The binder covered a patch of ClpS, the ATP-dependent Clp protease adapter protein from Sutterella, where two loops lie beside a helical face. One loop offered acidic side chains, a tyrosine and exposed backbone, the other a glycine, tyrosine and proline, and the helices a largely hydrophobic surface bordered by charges. The binder was an antibody Fv, numbered here sequentially along each chain. All structures and binding changes described were computed predictions, not experimental observations.

Target: MTVDSSCGTAAEKERGEERSPDRWMVVFLNDDYTPFDWVIDVLIRIFERTPVDAMTVTRSVHQQGRGIAGVYPRVKALRLVAKCMSEARRDGYPFTCIAVPAEGGGLSL

Starting heavy and light chains: VH: QVQLVQSGAEVKKPGSSVKVSCKASGYTDTKKEMHWVRQAPGQGLEWIGYIIPRYGFTEYNQNFKDKATITADESTNTAYMELSSLRSEDTAFYFCARRRGGYSYWGQGTTVTVSS VL: DIQLTQSPSSLSASVGDRVTMSCKSSQSLLDEDLGGSYLAWYQQKPGKAPKLLIYWGSTLKSGVPSRFSGSGSGTDFTLTISSLQPEDIATYYCHQYGRRGTFGGGTKLEIK

The two are predicted to dock like this:
Amino acid sequence: MTVDSSCGTAAEKERGEERSPDRWMVVFLNDDYTPFDWVIDVLIRIFERTPVDAMTVTRSVHQQGRGIAGVYPRVKALRLVAKCMSEARRDGYPFTCIAVPAEGGGLSL
Amino acid sequence: QVQLVQSGAEVKKPGSSVKVSCKASGYTDTKKEMHWVRQAPGQGLEWIGYIIPRYGFTEYNQNFKDKATITADESTNTAYMELSSLRSEDTAFYFCARRRGGYSYWGQGTTVTVSS
Amino acid sequence: DIQLTQSPSSLSASVGDRVTMSCKSSQSLLDEDLGGSYLAWYQQKPGKAPKLLIYWGSTLKSGVPSRFSGSGSGTDFTLTISSLQPEDIATYYCHQYGRRGTFGGGTKLEIK
């Protein structure tokens, strides 16, 4: 977690969203063990993707090593990551997802 | 618990095709993987591929990509594996299995014999 | 692709003996975060489907007799039968159970 309490950070927030990351991508990372049926279920249930969209994201995870589950405000993105990771460990899977800022050169849907 | 019941033994001529079925019963989830495994006579186990029946999502061992076609019918909880252009080396036991931290549930196996 | 090598290919022992067999993986199967290995052991009797004995490297499946145990991690794994019983005659397979799983060649166990 990077928190900047400098005066420059406050001024940047006042000038607009592009200077302050308030949109975060949740990125799913591939592994060789997590079943794709579990990945699809999580995308539908936690990330509220349609079945078609969930399959598309899952194909990206399989073929490209990663896929974007969605884009959310920071607090929500972190909460969804925590819920998803908790369920993965409960179910015994090495599945990993991360939240990264969507600003600038970040991943997109 | 889950029970997997496969179709009966098949005797086929070279050049023909065969379709083996695997019906899941009990508490089953059609969103879960169904795997197929081959065992040639006197040989070890070899993974063929799997399907997620709800979504039709498949993945194949490269060695079987031109030999096997895996399908499913979600309404009957049945997965299928079709073997095409049969040759004598396709003679084997064929199993379906569920993957849950290893293969916890297996079908009883289907013998496919290819002879003239 | 991950290769599994089992040894010995066949093994003969007497009832009551301690029996061990080995499975070696070409790549580590250890999950450093979860602390286990993606390796399973199966017992297969002639004409029957394989039966899962051990998963996660060393976790005994419910209902499997406690004389079976799995040990090792990473690349080197051992299945042990502490006191061989007549009904343990079978071929034993190791398996890395990723989505694209691979099996070892098997160890055939016979009673002397």
């Amino acid at each position: 977690m990077t928190v900047d309490s400098s005066c420059g950070t406050a001024a940047e927030k006042e000038r607009g969203e592009e200077r302050s990351p308030d949109r975060w991508m949740v990125v799913f990372l591939n592994d060789d063990y997590t079943p794709f049926d579990w990945v699809i279920d999580v995308l539908i249930r936690i990330f509220e993707r349609t079945p078609v969209d969930a399959m598309t994201v899952t194909r990206s995870v399989h073929q490209q090593g990663r896929g974007i589950a969605g884009v959310y405000p920071r607090v929500k993105a972190l909460r969804l990551v925590a819920k998803c990771m908790s369920e993965a460990r409960r179910d015994g899977y090495p599945f990993t997802c991360i939240a990264v800022p969507a600003e600038g050169g970040g991943l997109s849907l | 618990q889950v029970q997997l019941v496969q179709s009966g033994a098949e005797v086929k001529k070279p050049g023909s095709s065969v379709k083996v079925s695997c019906k899941a019963s009990g508490y089953t989830d059609t969103k879960k993987e169904m795997h197929w495994v081959r065992q040639a006579p006197g040989q070890g186990l070899e993974w063929i591929g799997y399907i997620i029946p709800r979504y039709g999502f498949t993945e194949y061992n490269q060695n079987f990509k031109d030999k096997a076609t895996i399908t499913a019918d979600e309404s009957t909880n049945t997965a299928y594996m079709e073997l095409s252009s049969l040759r004598s080396e396709d003679t084997a036991f064929y199993f379906c299995a569920r993957r849950r931290g290893g293969y916890s549930y297996w079908g009883q196996g289907t013998t496919v014999t290819v002879s003239s | 692709d991950i290769q599994l090598t089992q040894s010995p290919s066949s093994l003969s022992a007497s009832v009551g003996d301690r029996v061990t067999m080995s499975c070696k993986s070409s790549q580590s199967l250890l999950d450093e975060d979860l602390g286990g290995s993606y390796l399973a052991w199966y017992q297969q009797k002639p004409g029957k489907a394989p039966k899962l004995l051990i998963y996660w490297g060393s976790t005994l499946k419910s209902g499997v007799p406690s004389r079976f145990s799995g040990s090792g991690s990473g690349t080197d794994f051992t299945l042990t039968i502490s006191s061989l019983q007549p009904e343990d005659i079978a071929t034993y397979y190791c398996h890395q159970y990723g989505r694209r799983g691979t099996f070892g060649g098997g160890t055939k166990l016979e009673i002397k």

At the start, heavy I52, Y55 and F57 lay on the helical face, and heavy K32 formed a salt bridge with target D37. Heavy R99 and light R99 hydrogen-bonded to the target loop running from N30 to P35, while light L34 and Y38 reached the region around target G92 and P94. This design was the first baseline, and each candidate was made from, and compared with, the baseline of its time.

The first candidate combined heavy K32R, E33A and R99L, and it ranked worse. The original residues had held target D37, P35 and the backbone of Y33. Their replacements ended up around target P101 to E103, because the antibody had moved to a different pose. Losing several polar contacts together may have released it, though no single mutation could be blamed.

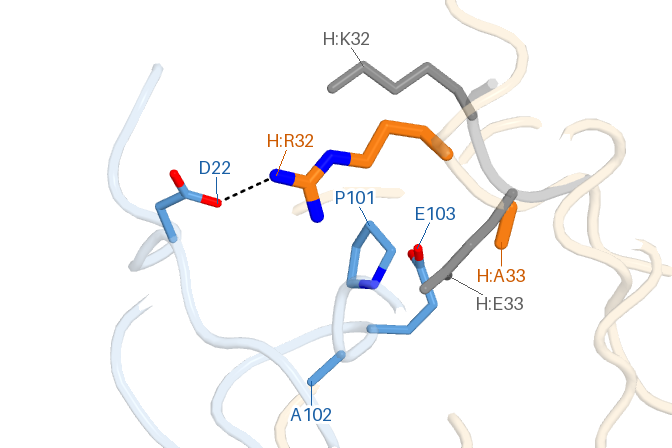
Heavy E33A and K32R near target D22, P101, A102 and E103, with the old binder laid onto the new pose, old side chains in gray, new ones in orange and target residues in blue. These views use one predicted model apiece and draw its polar contacts as dashes; some don't hold up in repeat predictions, and the text doesn't count them.

Heavy R99G with light Y38N ranked far worse. The arginine had bonded to the backbone of target Y33 and rested on P35, and the tyrosine had packed against target Y33 and P94. The variant could not be placed reliably, perhaps because both chains had loosened their hold on Y33 at once.

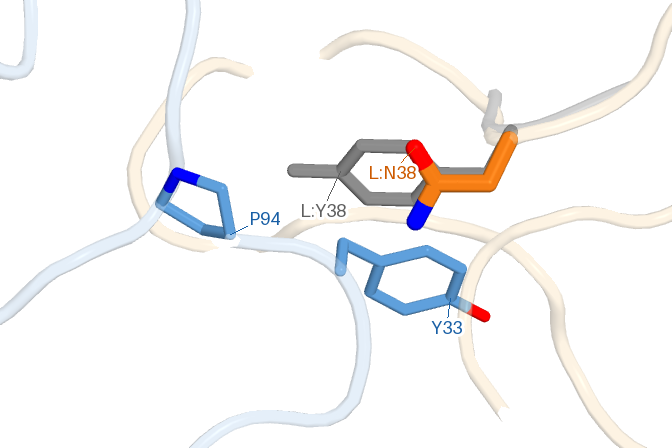
Light Y38N by target Y33 and P94, with the variant laid onto the earlier pose.

Pairing heavy Y50R with light Y38A also ranked far worse, again without a trustworthy pose. Heavy Y50 had only grazed target F36, but arginine introduced a charge beside that hydrophobic ring, while alanine removed the light chain's aromatic contact with target Y33 and P94. Either change could have been responsible.

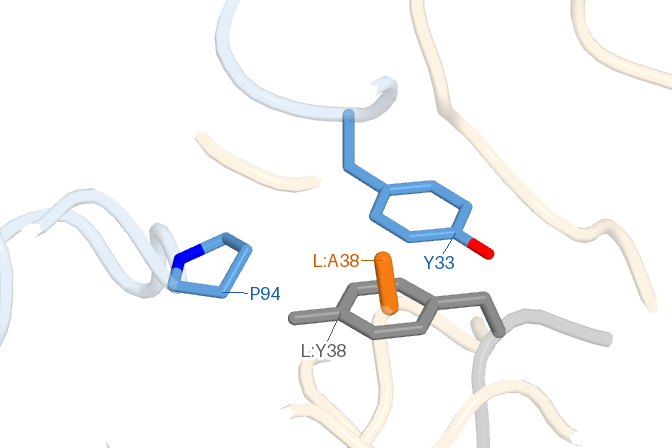
Light Y38A with target Y33 and P94.

Light Y97D, in CDR-L3, ranked better and became the baseline. Tyrosine and aspartate alike made only marginal contact with target Y33, so the contacts did not explain the gain.

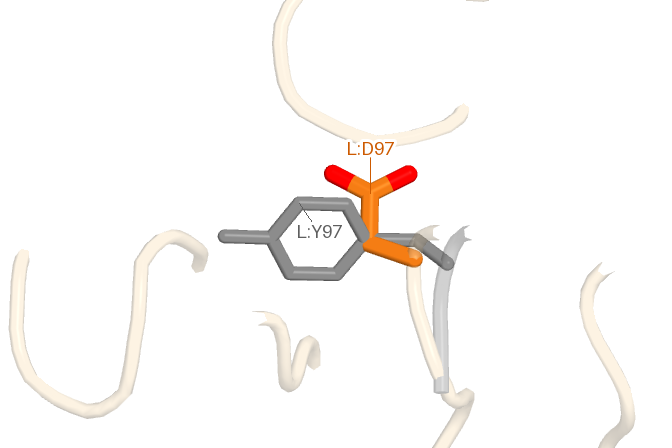
Light Y97D, with no target residue close enough to be drawn.

With heavy G101H in CDR-H3, the ranking stayed about the same. Glycine had made no lasting contact, whereas histidine hydrogen-bonded to the backbone of target D91 and packed against Y93. The added contacts brought no clear advantage, and the mutation was set aside.

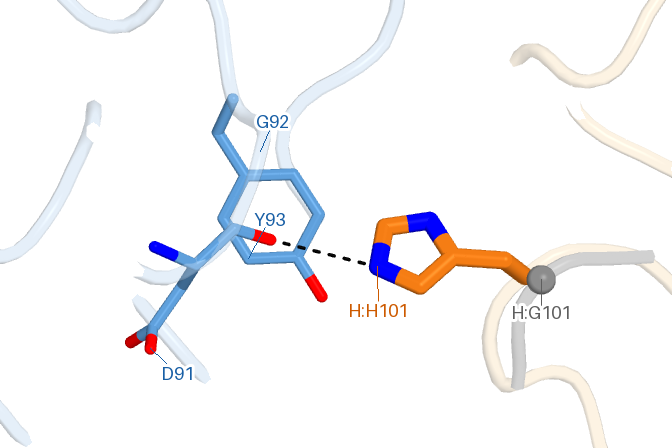
Heavy G101H with target D91, G92 and Y93.

Light L30Y and D33E together ranked better. Light position 30 stayed clear of the target with either residue. At light 33, aspartate had made no stable contact, but glutamate, one methylene longer, lay against target R89 and formed a salt bridge with it. Light L34 also gained packing on target P94. The extra reach was a plausible cause, although neither mutation was tested alone, and both entered the baseline.

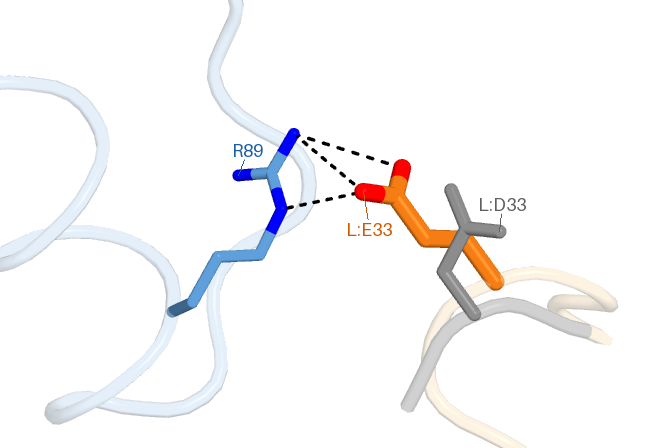
Light D33E with target R89.

Heavy E33F ranked far worse. The glutamate in CDR-H1 had hydrogen-bonded to the backbone of target F36 and D37, despite lying close to the like charge of D37. With phenylalanine, no dependable pose emerged. A rigid ring was probably too bulky for a position pressed so close to the start of the target helix.

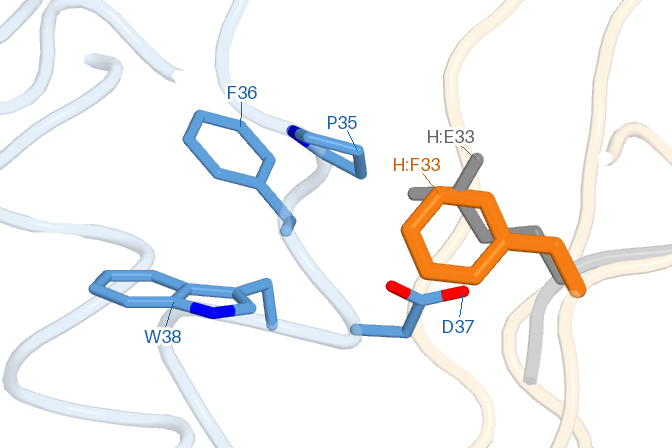
Heavy E33F by target P35, F36, D37 and W38, with the variant laid onto the earlier pose.

The candidate carrying light L34F ranked far worse too. Leucine had packed on target Y93 and P94, while phenylalanine sat on R89 and G92 instead, and heavy E59 picked up a hydrogen bond to target H62. The ring may have fitted poorly among its neighbours in this version of CDR-L1, but the shift in contacts hardly accounted for so large a drop.

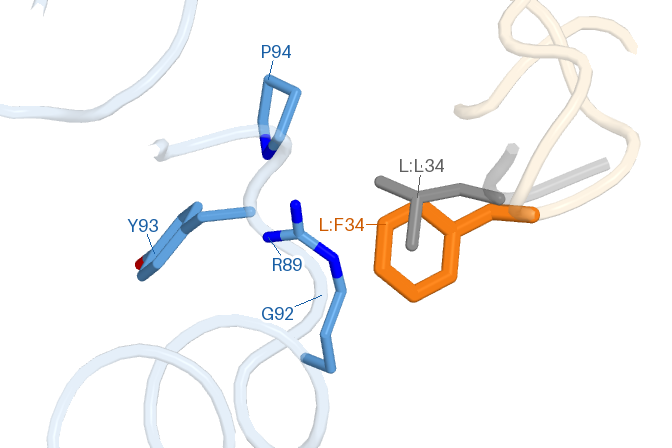
Light L34F with target R89, G92, Y93 and P94.

Heavy E59T left the ranking essentially unchanged and was not kept. Both side chains merely brushed target F36 and H62, which suggested that this CDR-H2 position contributed little. A salt bridge that appeared between light R99 and target D31 made no evident difference.

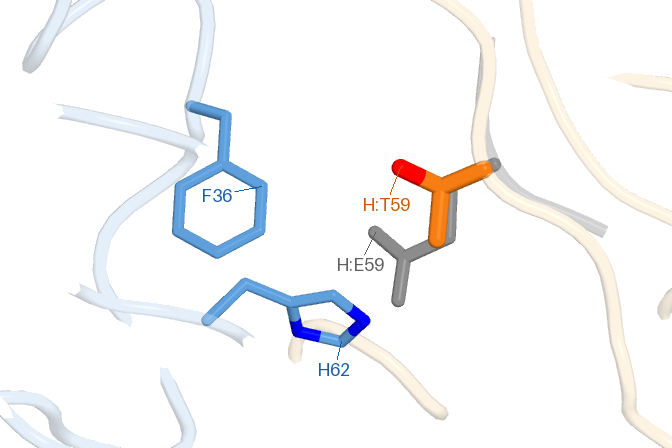
Heavy E59T with target F36 and H62.

Light G98M with R99H ranked far worse. The glycine had lain just within reach of target D32 and Y33. The arginine had hydrogen-bonded to target N30 and the backbones of D31, D32 and T34, and packed on D32 and F36. In the variant the pose changed, leaving methionine at target R23 and histidine on Y72. Histidine lacks arginine's reach and array of hydrogen-bond donors, which could explain the move, but added bulk at light 98 might also have done so.

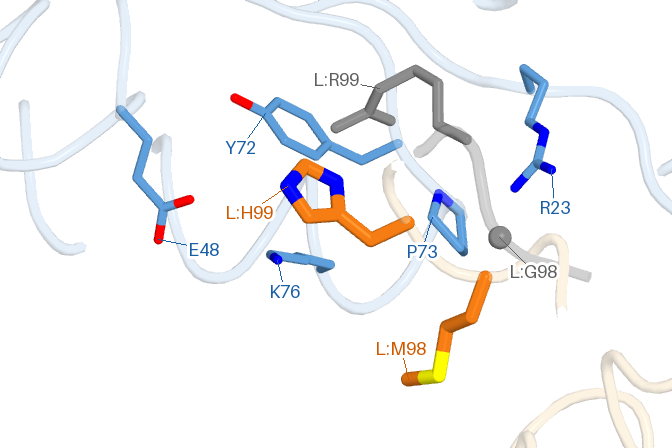
Light R99H and G98M near target R23, E48, Y72, P73 and K76, with the old binder laid onto the new pose.

A candidate joining heavy E33A, heavy G101H and light D31Y ranked better, and all three were carried into the baseline. Alanine gave up the glutamate's side-chain bonds but kept the backbone hydrogen bond to target D37, with no like charge beside it. Histidine bonded to the backbone of target D91 and packed on G92 and Y93. At light 31, an aspartate that had scarcely reached target P94 became a tyrosine lying on Y33 and P94.

Around them, light Y38 gained a hydrogen bond to the backbone of target G92 and light W56 packed on that glycine, while light E33 lost its salt bridge to target R89. Since G101H alone had been neutral, charge relief and broader hydrophobic cover were the likelier causes, but their shares could not be separated.

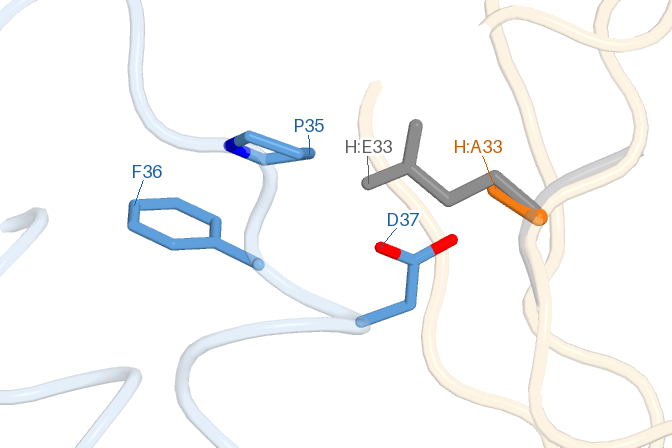
Heavy E33A with target P35, F36 and D37.

Heavy A33S with light Y31I and L34W ranked about level with the new baseline, which stayed in place. Serine added a hydrogen bond to target D37, and isoleucine held target P94 but let go of Y33. Tryptophan kept leucine's contacts with target R89 and G92 and traded Y93 for P94, while light E33 came off R89. Small gains and losses may have cancelled, and a large ring at light 34 was evidently tolerable in this setting.

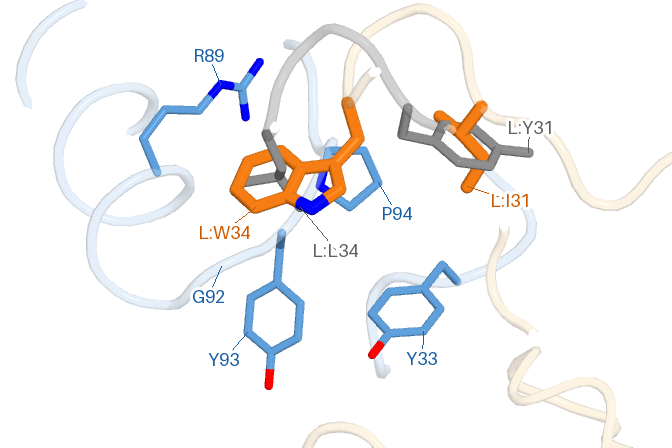
Light L34W and Y31I with target Y33, R89, G92, Y93 and P94.

Light L34F combined with Y38V made no real difference to the ranking and was not adopted. Valine kept contact with target Y33 but lost the tyrosine's hold on P94 and the G92 backbone. Phenylalanine left target R89 and spread across Y33, G92, Y93 and P94, and light W56 gained a hydrogen bond to Y33. The smaller neighbour may have made room for the ring that had fared so badly alone, although the baseline had also changed since then.

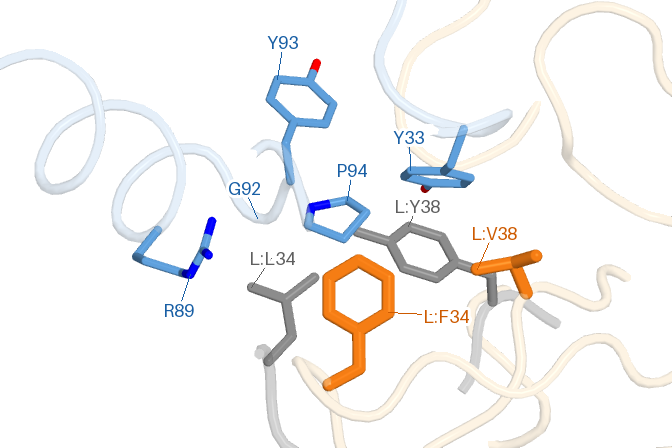
Light L34F and Y38V with target Y33, R89, G92, Y93 and P94.

Light D97Y and G98F, side by side in CDR-L3, ranked far worse. Tyrosine lost the aspartate's faint contact with target Y33, and phenylalanine pressed on target D32 and Y33, which glycine had only skirted. Heavy R99 lost its bond to the Y33 backbone, heavy H101 left target Y93, and light Y38 left P94. New salt bridges from heavy R100 to target D91 and light E33 to target R89 did not compensate. Crowding at light 98 was a reasonable suspect, but the candidate also undid the helpful Y97D.

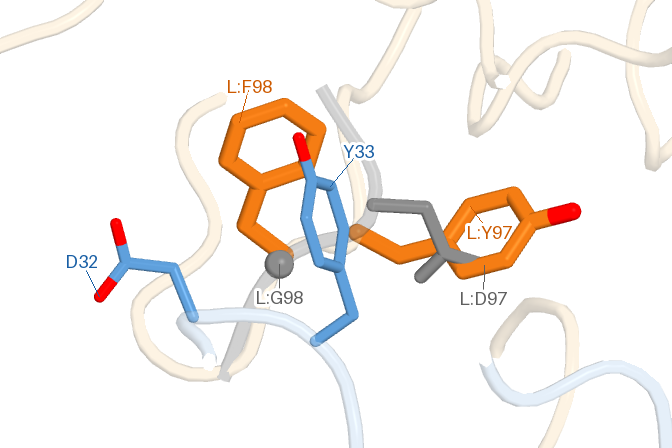
Light G98F and D97Y with target D32 and Y33.

For heavy H101F with light D97F, the ranking barely moved, and the baseline stood. Heavy F101 packed on target D91 and G92 without histidine's hydrogen bond, and light F97 made no lasting contact. Heavy R99 lost its bond to the target Y33 backbone, and light R99 its packing on target D32. An aromatic residue at light 97 was therefore not always costly, which added to the suspicion about light 98.

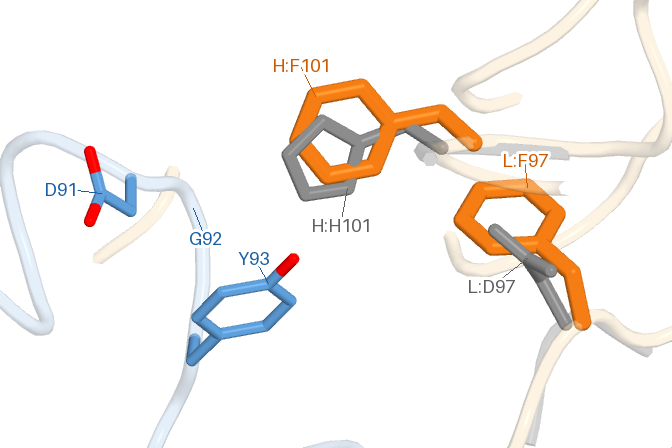
Heavy H101F and light D97F with target D91, G92 and Y93.

Heavy H101Y alone ranked about the same and was not retained. Tyrosine rested only on target D91, giving up the backbone hydrogen bond and the packing on G92 and Y93. Histidine's contacts thus appeared dispensable.

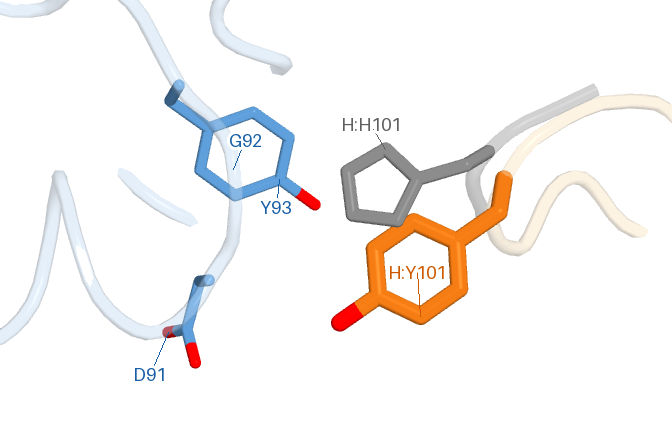
Heavy H101Y with target D91, G92 and Y93.

Light Y31I with R100D ranked neither better nor worse, leaving the baseline as it was. Isoleucine covered target Y33 and P94 as tyrosine had, while aspartate lost the arginine's hydrogen bond to target H62. Salt bridges formed from heavy E59 to target R59 and from light R99 to target D31, but heavy R99 lost its bond to the Y33 backbone and light Y38 came off P94. A nonpolar side chain seemed sufficient at light 31.

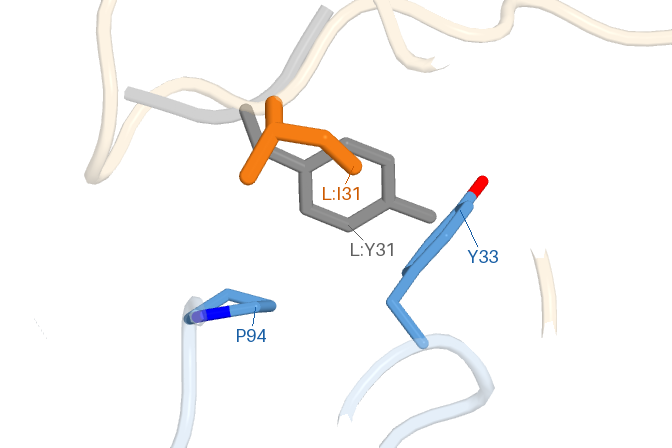
Light Y31I with target Y33 and P94.

Heavy R100K with light Y38E also ranked about the same and was not taken forward. Lysine, like arginine, sat at the fringe of target Y93, and it also grazed Y33. Glutamate still packed on target Y33 but lost P94 and the bond to the G92 backbone, while light Y31 gained a bond to the backbone of target D32. With light Y31 available to cover Y33 and P94, the ring at light 38 may have become less necessary.

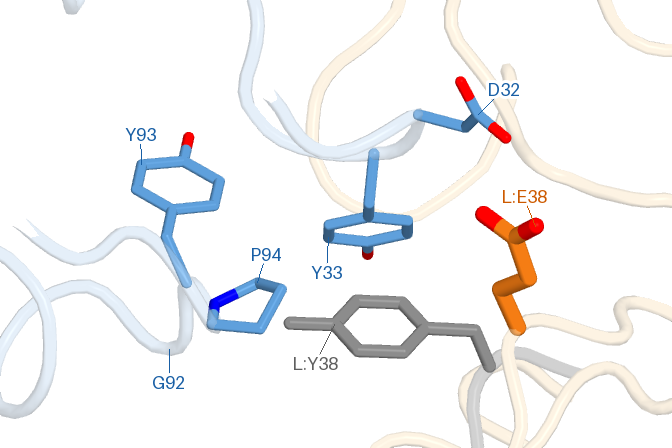
Light Y38E with target D32, Y33, G92, Y93 and P94.

The best design overall carried heavy E33A and G101H with light L30Y, D31Y, D33E and Y97D. It ranked far better than the start, and its interface was predicted with confidence.

Final heavy and light chains: VH: QVQLVQSGAEVKKPGSSVKVSCKASGYTDTKKAMHWVRQAPGQGLEWIGYIIPRYGFTEYNQNFKDKATITADESTNTAYMELSSLRSEDTAFYFCARRRHGYSYWGQGTTVTVSS VL: DIQLTQSPSSLSASVGDRVTMSCKSSQSLYYEELGGSYLAWYQQKPGKAPKLLIYWGSTLKSGVPSRFSGSGSGTDFTLTISSLQPEDIATYYCHQDGRRGTFGGGTKLEIK

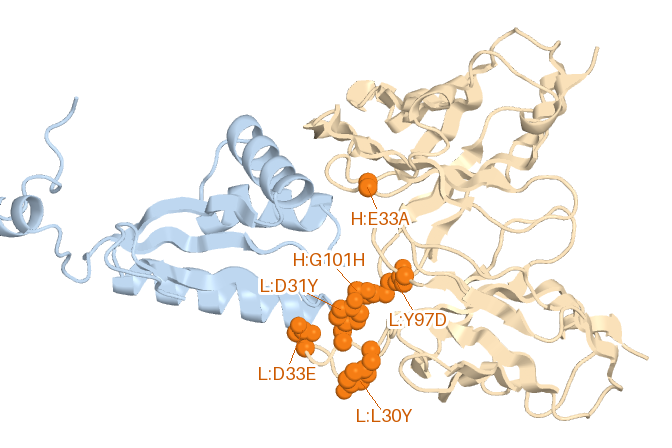
The final complex, with the target in pale blue, the binder in pale orange and side chains that differ from the start as orange spheres.

Taken together, the predictions favored a binder that held the helical face and both loops. Heavy Y55 and F57 supplied aromatic cover for target F36, I40, I44, P51, M55, T58 and R59, with heavy I52 on D37, though none of these binder positions was varied. Arginine at light 99 suited the acidic, backbone-rich loop from target N30 to T34, preferably with glycine beside it at light 98. Heavy R99 also looked worth keeping, although its hydrogen bond could lapse without penalty and both arginines were replaced only alongside other mutations.

The predictions also favored a small residue, alanine or serine, at heavy 33 against target D37, and shared hydrophobic cover of target Y33 and G92 to P94 from light 31, 34 and 38. Glutamate at light 33 and aspartate at light 97 came with gains, the latter unexplained, while heavy 59, 100 and 101 and light 100 tolerated the substitutions tried. The changes to avoid were a bulky ring at heavy 33, large residues at light 98, phenylalanine at light 34 with no adjustment around it, and shrinking light 38 without other cover for target Y33 and P94. An added salt bridge or hydrogen bond was not, by itself, a reliable sign of better predicted binding.